# Side-chain swaps in a nanobody against a fungal cytidine deaminase

The surface this nanobody covers on cytidine deaminase from Kickxellaceae comprises the N-terminal strand, the loop and helix that follow it, and a nearby turn between two later strands. Charged loop residues line its edges.

Target sequence: MFQFTFEEPSDQQSVELVRCSLEARENSHSPYSKLRVGASIRAVGGRIFNGCNIESCSYSPTICAERVAVASAVAAGYTQFEAIAISSDLKDAITPCGVCRQFMREFSKDLPILLVRSDGMVCRTDLTELLPGSFGPDSLDQPHRAV

Starting nanobody: EVQLVESGGGVVQPGGSLRLSCAASGFTFSKYMMYWYRQAAGIERELIASIFYDGFTIYVDSVKGRFTISRDNSENTMYLQMNSLRAEDTGLYYCARMKSRSSYRPGGSDDDDYYWGQGTLVTVSS

In silico complex, binder last:
Amino acid sequence: MFQFTFEEPSDQQSVELVRCSLEARENSHSPYSKLRVGASIRAVGGRIFNGCNIESCSYSPTICAERVAVASAVAAGYTQFEAIAISSDLKDAITPCGVCRQFMREFSKDLPILLVRSDGMVCRTDLTELLPGSFGPDSLDQPHRAV
Amino acid sequence: EVQLVESGGGVVQPGGSLRLSCAASGFTFSKYMMYWYRQAAGIERELIASIFYDGFTIYVDSVKGRFTISRDNSENTMYLQMNSLRAEDTGLYYCARMKSRSSYRPGGSDDDDYYWGQGTLVTVSS
């Protein structure tokens, strides 16, 4: 069973990412679940891109905060990432859903992830841990069988 | 040894104000996040505000816009300014500092994850 250990963020870059994710959470459009989720991703070079969940009443068009953050970065021309922080207004931290894990995998096998608890404490993990044995762009470089 | 001492509680009318203080000792105050919790009779403690060592603040929705957490690292003191007090704000107010680590436990309590003060009582009644 996966267990999270939480600690105070100790370095300035992590504190900034945590803060940005908590601020982004406040912009959530979540009238159906009432759950606000924020995400902040730092690109190589230090620029931070934010996202929050955007719920659709027809459910399937809903976009998670993580995917909004990554999409914002890619749309601005950034495809290399240093870390992502994910916050919510639940008492305990949440983990990204499977769709978001696979979406992030497109850009990094081992992206560092900060899971932010509502009091500001963090659990540090990474995409290798959350999506083990994952399919990714490097999987498509394998030779195809000729016979 | 970690010590936290709350003060400033009292009886006020609805709409009134109080300022709580938390004097800290036994650790390097400026390096830790600090928290305010409250506990009404018959319920578990609830987090109401957090403050980072650099002054960034987090509030639960029920106190946003009415309460202000602050800290003075030179005096090893945290504060909670409470305005527009309501009857539902009545309770025992605790300051807290996180121990070293905490683990997620379904249905678990926060009590073992923090150092706590003794609490200061706030009563909001007409």
């Amino acid at each position: 069973m996966f267990q999270f250990t939480f600690e105070e963020p100790s370095d300035q870059q992590s504190v900034e990412l945590v803060r940005c994710s908590l601020e982004a959470r406040e912009n959530s459009h979540s009238p159906y679940s009432k759950l606000r989720v924020g995400a902040s991703i730092r690109a190589v070079g230090g620029r931070i891109f934010n996202g929050c969940n955007i719920e659709s009443c027809s459910y399937s068009p809903t976009i998670c905060a993580e995917r909004v953050a990554v999409a914002s970065a890619v749309a601005a021309g950034y495809t290399q990432f240093e870390a992502i922080a994910i916050s919510s207004d639940l008492k305990d931290a949440i983990t990204p859903c499977g769709v978001c894990r696979q979406f992030m995998r497109e850009f990094s096998k081992d992206l560092p992830i900060l899971l932010v608890r509502s009091d500001g404490m963090v659990c540090r993990t990474d995409l290798t841990e959350l999506l083990p044995g994952s399919f990714g762009p490097d999987s498509l470089d394998q030779p195809h069988r000729a016979v | 040894e970690v010590q936290l001492v709350e003060s400033g509680g009292g009886v006020v009318q609805p709409g009134g104000s109080l300022r709580l203080s938390c004097a800290a000792s036994g650790f390097t105050f400026s390096k830790y996040m600090m928290y305010w919790y409250r506990q009404a009779a018959g319920i578990e403690r609830e987090l109401i505000a957090s403050i980072f060592y650099d002054g960034f603040t987090i509030y639960v929705d029920s106190v946003k816009g009415r309460f202000t957490i602050s800290r003075d690292n030179s005096e090893n003191t945290m504060y909670l300014q409470m305005n527009s007090l309501r009857a539902e704000d009545t309770g025992l107010y605790y300051c807290a500092r996180m121990k070293s680590r905490s683990s997620y436990r379904p249905g678990g309590s926060d009590d073992d994850d923090y150092y706590w003060g003794q609490g200061t009582l706030v009563t909001v009644s007409s």

All structures and binding effects described here come from computation, and none has been measured in a laboratory. Numbering runs sequentially along each chain rather than by an antibody scheme. Each mutant is built from, and compared with, the best design so far, called the parent.

## I58F and S102V

The binder's Ile58, in CDR2, rests against target Leu22, while its Ser102, in CDR3, hydrogen-bonds to target Arg117 and pairs backbones with Phe6. With both swapped, the mutant is far less likely to bind, by the model. No reliable pose emerges, so contacts cannot explain the loss.

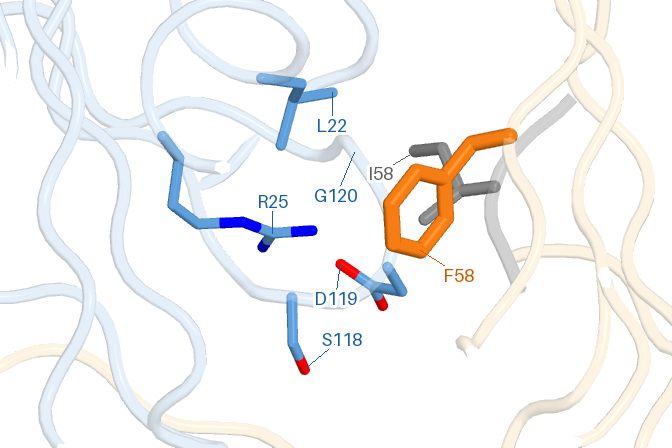
I58F, with the old side chain gray, the new one orange, and target residues including Leu22 and Asp119 blue. Here and below, any dashes link polar atoms that lie close in one sampled model; some don't hold up in repeat predictions, and the text doesn't count them.

## I58F and S102D

Phenylalanine again replaces the isoleucine on target Leu22, and aspartate now replaces the serine beside target Arg117. Predicted affinity falls sharply. The binding geometry is again uncertain. Crowding by the shared phenylalanine is plausible, but neither mutant isolates it.

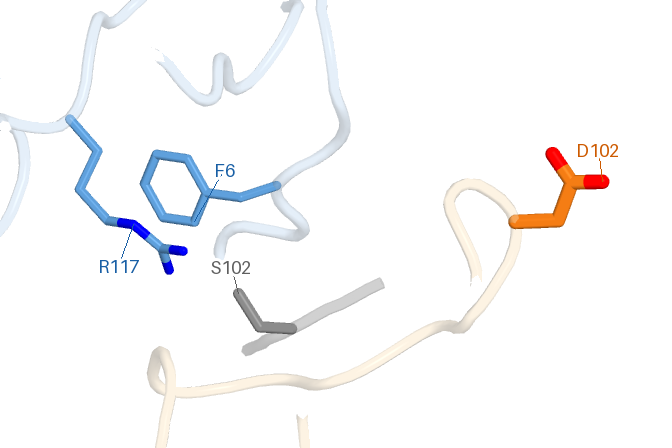
S102D laid onto the parent's pose, beside target Phe6 and Arg117.

## S102R and D110L

These swaps replace the serine bonded to target Arg117 and an aspartate salt-bridged to target Lys91. Predicted affinity is essentially unchanged, and the parent stays. The binder's Arg102 keeps the backbone bond to target Phe6, while Leu110 finds no lasting partner. Both original side-chain interactions disappear, suggesting that neither is essential.

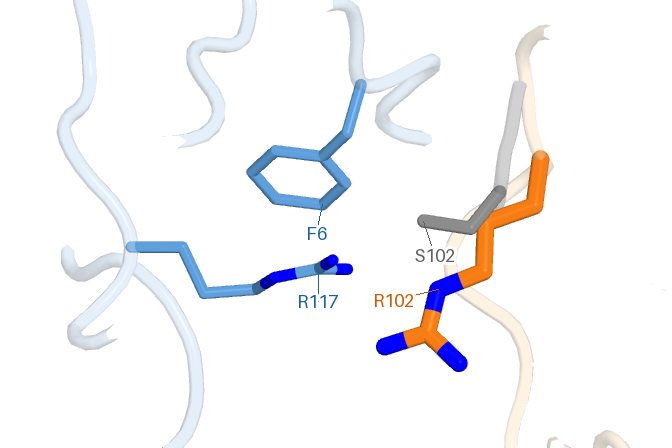
S102R with target Phe6 and Arg117.

## M33K and S102L

The binder's Met33, in CDR1, lies against target Glu8 and Gly120, and changes together with the serine that meets target Phe6 and Arg117. The result is a much poorer predicted binder. The model cannot place it reliably. Lysine may bring charge into a site suited to nonpolar packing, though leucine could also be responsible.

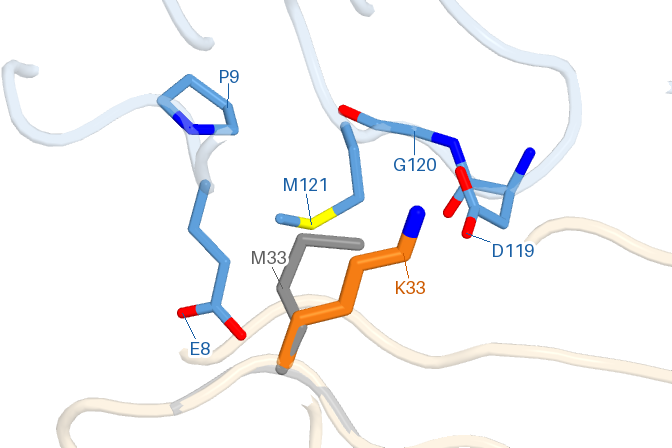
M33K laid onto the parent's pose, near target Glu8 and Gly120.

## S102R and S103I

The binder's Ser102, bonded to target Phe6 and Arg117, now changes alongside Ser103, which grazes target Phe4 and Thr5. The modelled interface improves, and this mutant becomes the parent.

Arg102 forms a salt bridge with target Glu7, while Ile103 takes over the backbone bond to target Phe6 and leans on Met121. The binder's Tyr104 releases target Phe4 and Asp92. CDR3 thus appears to slip by one residue along the target strand. Because S102R did not cause this shift earlier, the strand-favoring, nonpolar isoleucine probably enables it.

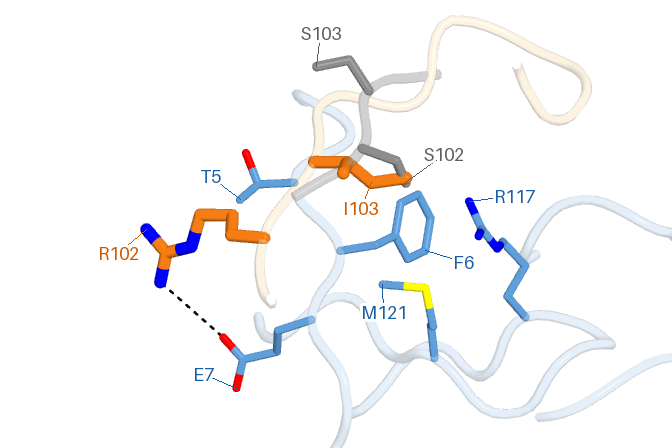
S102R and S103I near target Phe6, Glu7 and Met121, with the old binder laid onto the new pose.

## F56L and R102V

In the parent, Phe56 covers target Arg19 and Leu22, and Arg102 pairs with target Glu7. Swapping both makes the modelled interface deteriorate markedly. Leu56 reaches only Arg19, and Val102 loses the salt bridge and bonds to the backbone of target Phe6. The earlier strand alignment seems to return, suggesting that arginine helps hold the shifted one.

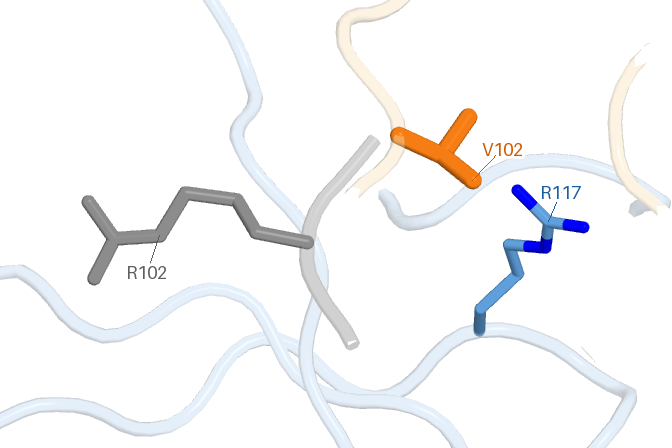
R102V near target Arg117, with the old binder laid onto the new pose.

## Y53D and G108S

The binder's Tyr53 sits against target Pro9, Ser10 and Val15, whereas its Gly108 only brushes target Asp92. This mutant is a poorer predicted binder. Asp53 retains just a faint contact with Ser10, and Ser108 has no consistent partner. Lost aromatic packing is the likelier cause.

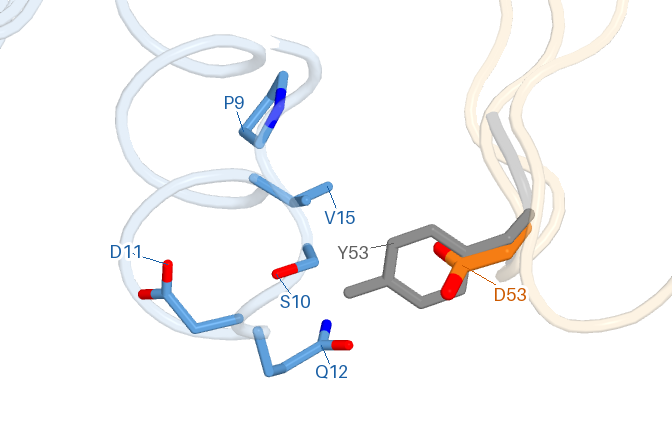
Y53D with target Pro9, Ser10 and Val15.

## F56G and Y104R

One swap removes the ring lying on target Arg19 and Leu22, and the other replaces a tyrosine that skims target Phe4 and Thr5. Predicted affinity rises, and both are carried forward.

Neither new residue makes much contact. However, the binder's Phe52 now reaches target Arg19, and its Tyr53 gains target Asp11 and Gln12. Glycine may let CDR2 settle against the helix, although its effect cannot be separated from the arginine's.

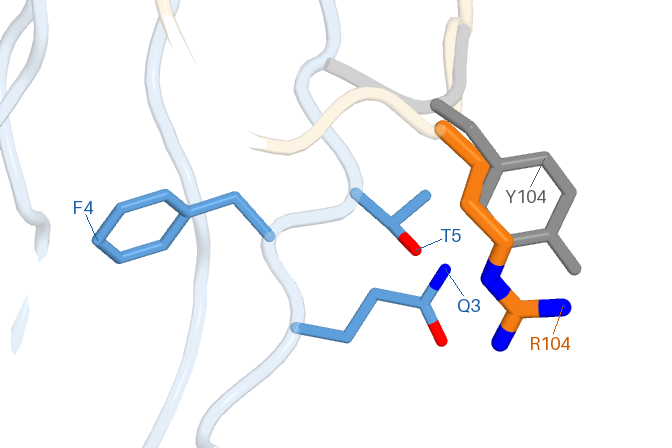
Y104R beside target Gln3, Phe4 and Thr5.

## M33H and R102K

Histidine replaces the methionine on target Glu8 and Gly120, and lysine replaces the arginine paired with target Glu7. By the model, binding becomes much less likely. His33 hydrogen-bonds to the backbone of target Pro9 but leaves Gly120, while Lys102 touches Glu7 without a salt bridge. Either loss could matter, and positive charge alone apparently does not secure that bridge.

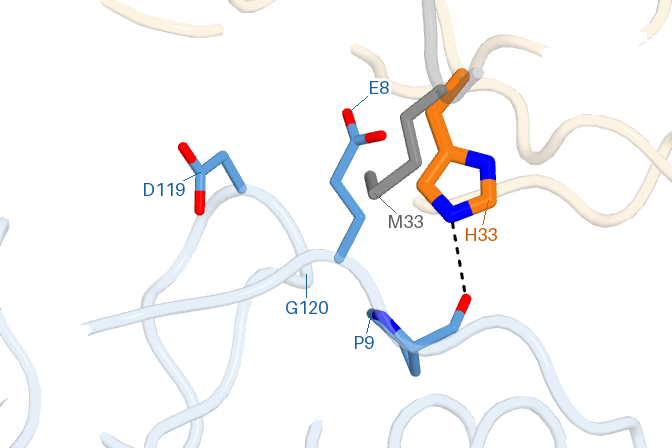
M33H with target Glu8, Pro9 and Gly120.

## Y32R, Y53F and R105S

The parent's Tyr32 scarcely meets target Glu8, its Tyr53 hydrogen-bonds to the backbone of target Ser10 and Gln12, and its Arg105 pairs backbones with target Phe4. The triple mutant is a better predicted binder and becomes the parent.

Arg32 forms a salt bridge with Glu8. Phe53 gives up the hydrogen bonds but still covers target Ser10, Asp11 and Val15, and Ser105 keeps its backbone bond while adding contact with target Phe6. The new charge pair plausibly contributes, though no swap is tested alone.

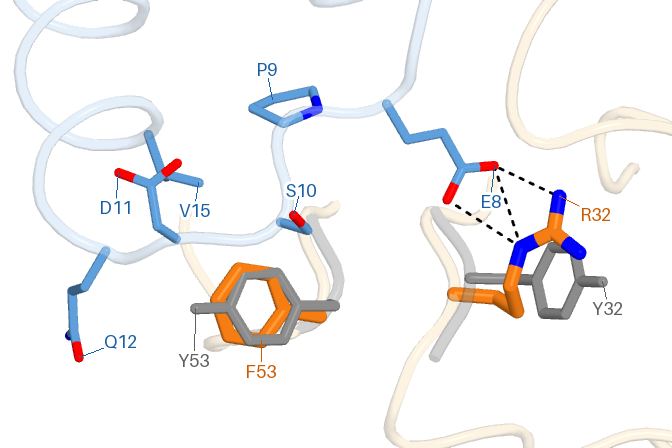
Y53F and Y32R with target Glu8, Ser10, Asp11 and Val15.

## S50R and F53T

The binder's Ser50 bonds to the backbone of target Asp119, and its Phe53 spans target Ser10, Asp11 and Val15. Predicted affinity falls when both are swapped. The pose shifts, with Arg50 bonding to the backbone of target Ser118 but approaching the target's positive Arg25, and Thr53 hardly reaching Val15. Repulsion and lost packing may both count.

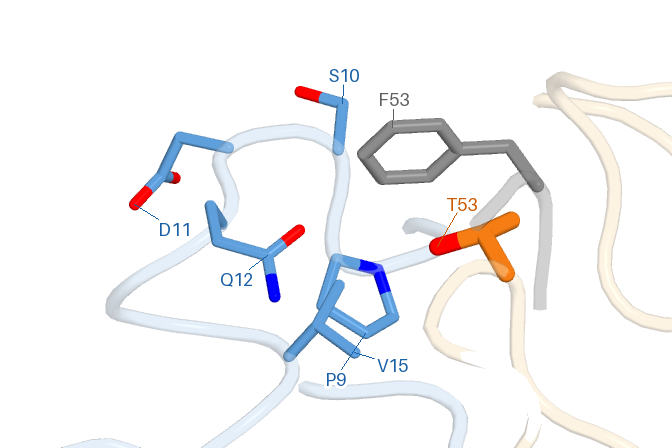
F53T with target Ser10, Asp11 and Val15.

## F53H, M98E and R102K

Here the swaps affect the ring on target Ser10, Asp11 and Val15, the methionine on target Met121, and the arginine on target Glu7. The modelled interface deteriorates severely. His53 contacts only Ser10, and Lys102 loses Glu7. Glu98 gains a salt bridge with target Arg117 but lies near the target's negative Asp119. Any of the three could be costly.

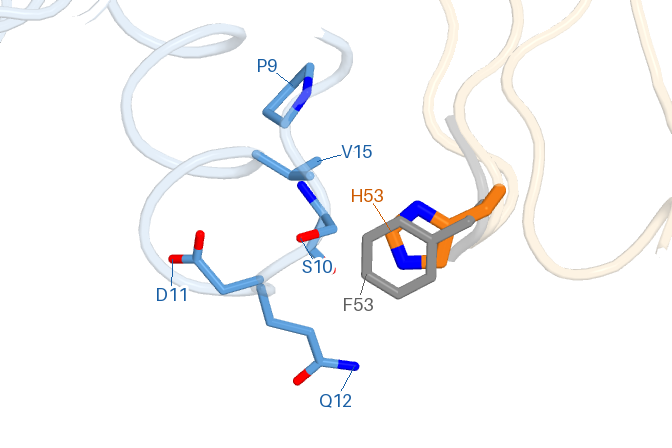
F53H with target Ser10, Asp11 and Val15.

## M98L and R101K

The binder's Met98 touches target Met121, and its Arg101 holds target Glu8 through a backbone bond and a salt bridge. The mutant is about as likely to bind, by the model, and is not retained. Leu98 preserves the packing and Lys101 the backbone bond. The lost salt bridge seems dispensable, perhaps because the binder's Arg32 also pairs with Glu8.

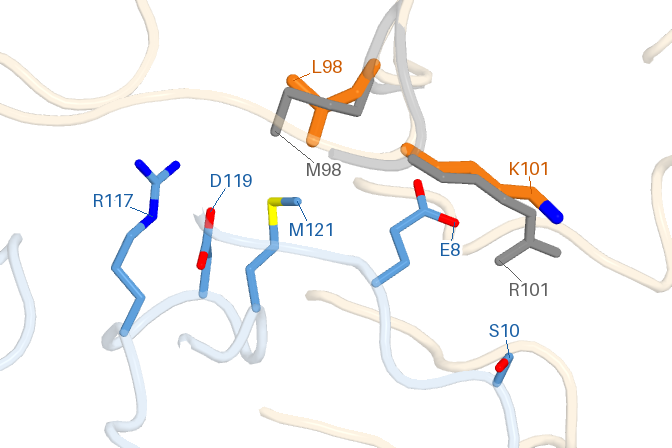
R101K and M98L with target Glu8 and Met121.

## I58T and P106V

In the parent, Ile58 contacts target Leu22, and Pro106 lies at the fringe of target Asp92. Predicted affinity holds level after these swaps, so the parent stands. Thr58 touches target Arg19 as well as Leu22, and Val106 remains peripheral. Threonine's compact, branched shape probably substitutes adequately for isoleucine.

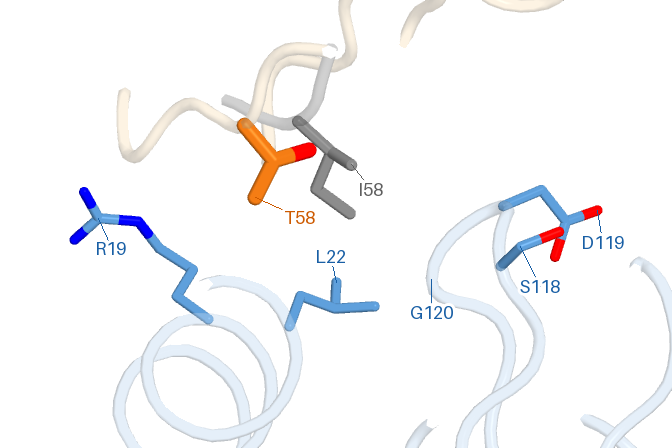
I58T with target Arg19 and Leu22.

## Y35N and R104L

The binder's Tyr35 presses against target Asp119, while its Arg104 lightly touches target Gln3, Phe4 and Thr5. These swaps yield a poorer predicted binder. Leu104 gains packing against Gln3, but Asn35 nearly loses Asp119, and the binder's Ser50 no longer bonds to it. A looser hold on this turn may explain the decline.

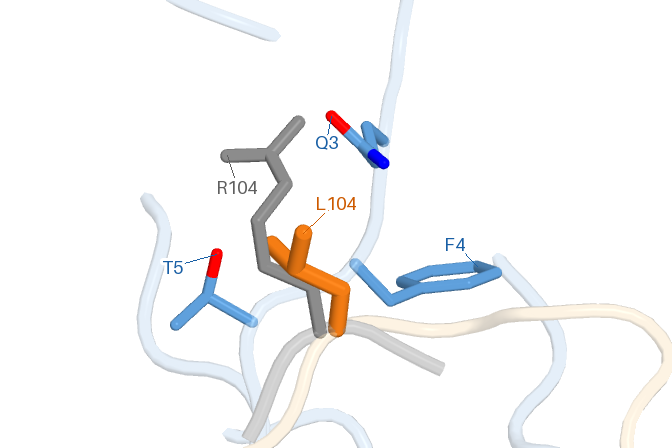
R104L beside target Gln3, Phe4 and Thr5.

## The retained swaps and what the target favors

The best design overall is the mutant that introduces Y32R, Y53F and R105S, which also inherits F56G, S102R, S103I and Y104R. It is a far better predicted binder than the starting nanobody, and the model places its interface with confidence.

Final nanobody: EVQLVESGGGVVQPGGSLRLSCAASGFTFSKRMMYWYRQAAGIERELIASIFFDGGTIYVDSVKGRFTISRDNSENTMYLQMNSLRAEDTGLYYCARMKSRRIRSPGGSDDDDYYWGQGTLVTVSS

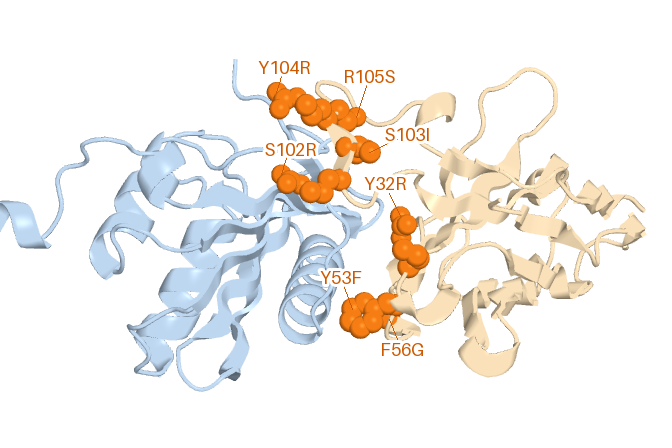
The final complex, with the target pale blue, the binder pale orange, and side chains that differ from the start as orange spheres.

The predictions favor a CDR3 that pairs its backbone with target Phe4, Phe6 and Glu8 through binder positions 105, 103 and 101. They favor arginines at 102 and 32 facing the target's acidic Glu7 and Glu8, and nonpolar side chains at 98 and 103 against target Met121. Large aromatic rings at 52 and 53 cover the surface around target Val15, with glycine at 56 and a compact, branched residue at 58. The binder's Met33, Tyr35 and Ser50 hold the turn at target Asp119 and Gly120.

Since the swaps come in combinations, the cautions are inferences. The predictions argue against small or polar replacements for the rings at 35 and 53, lysine or histidine at 33, arginine at 50, phenylalanine at 58, and replacing Arg102 even with lysine.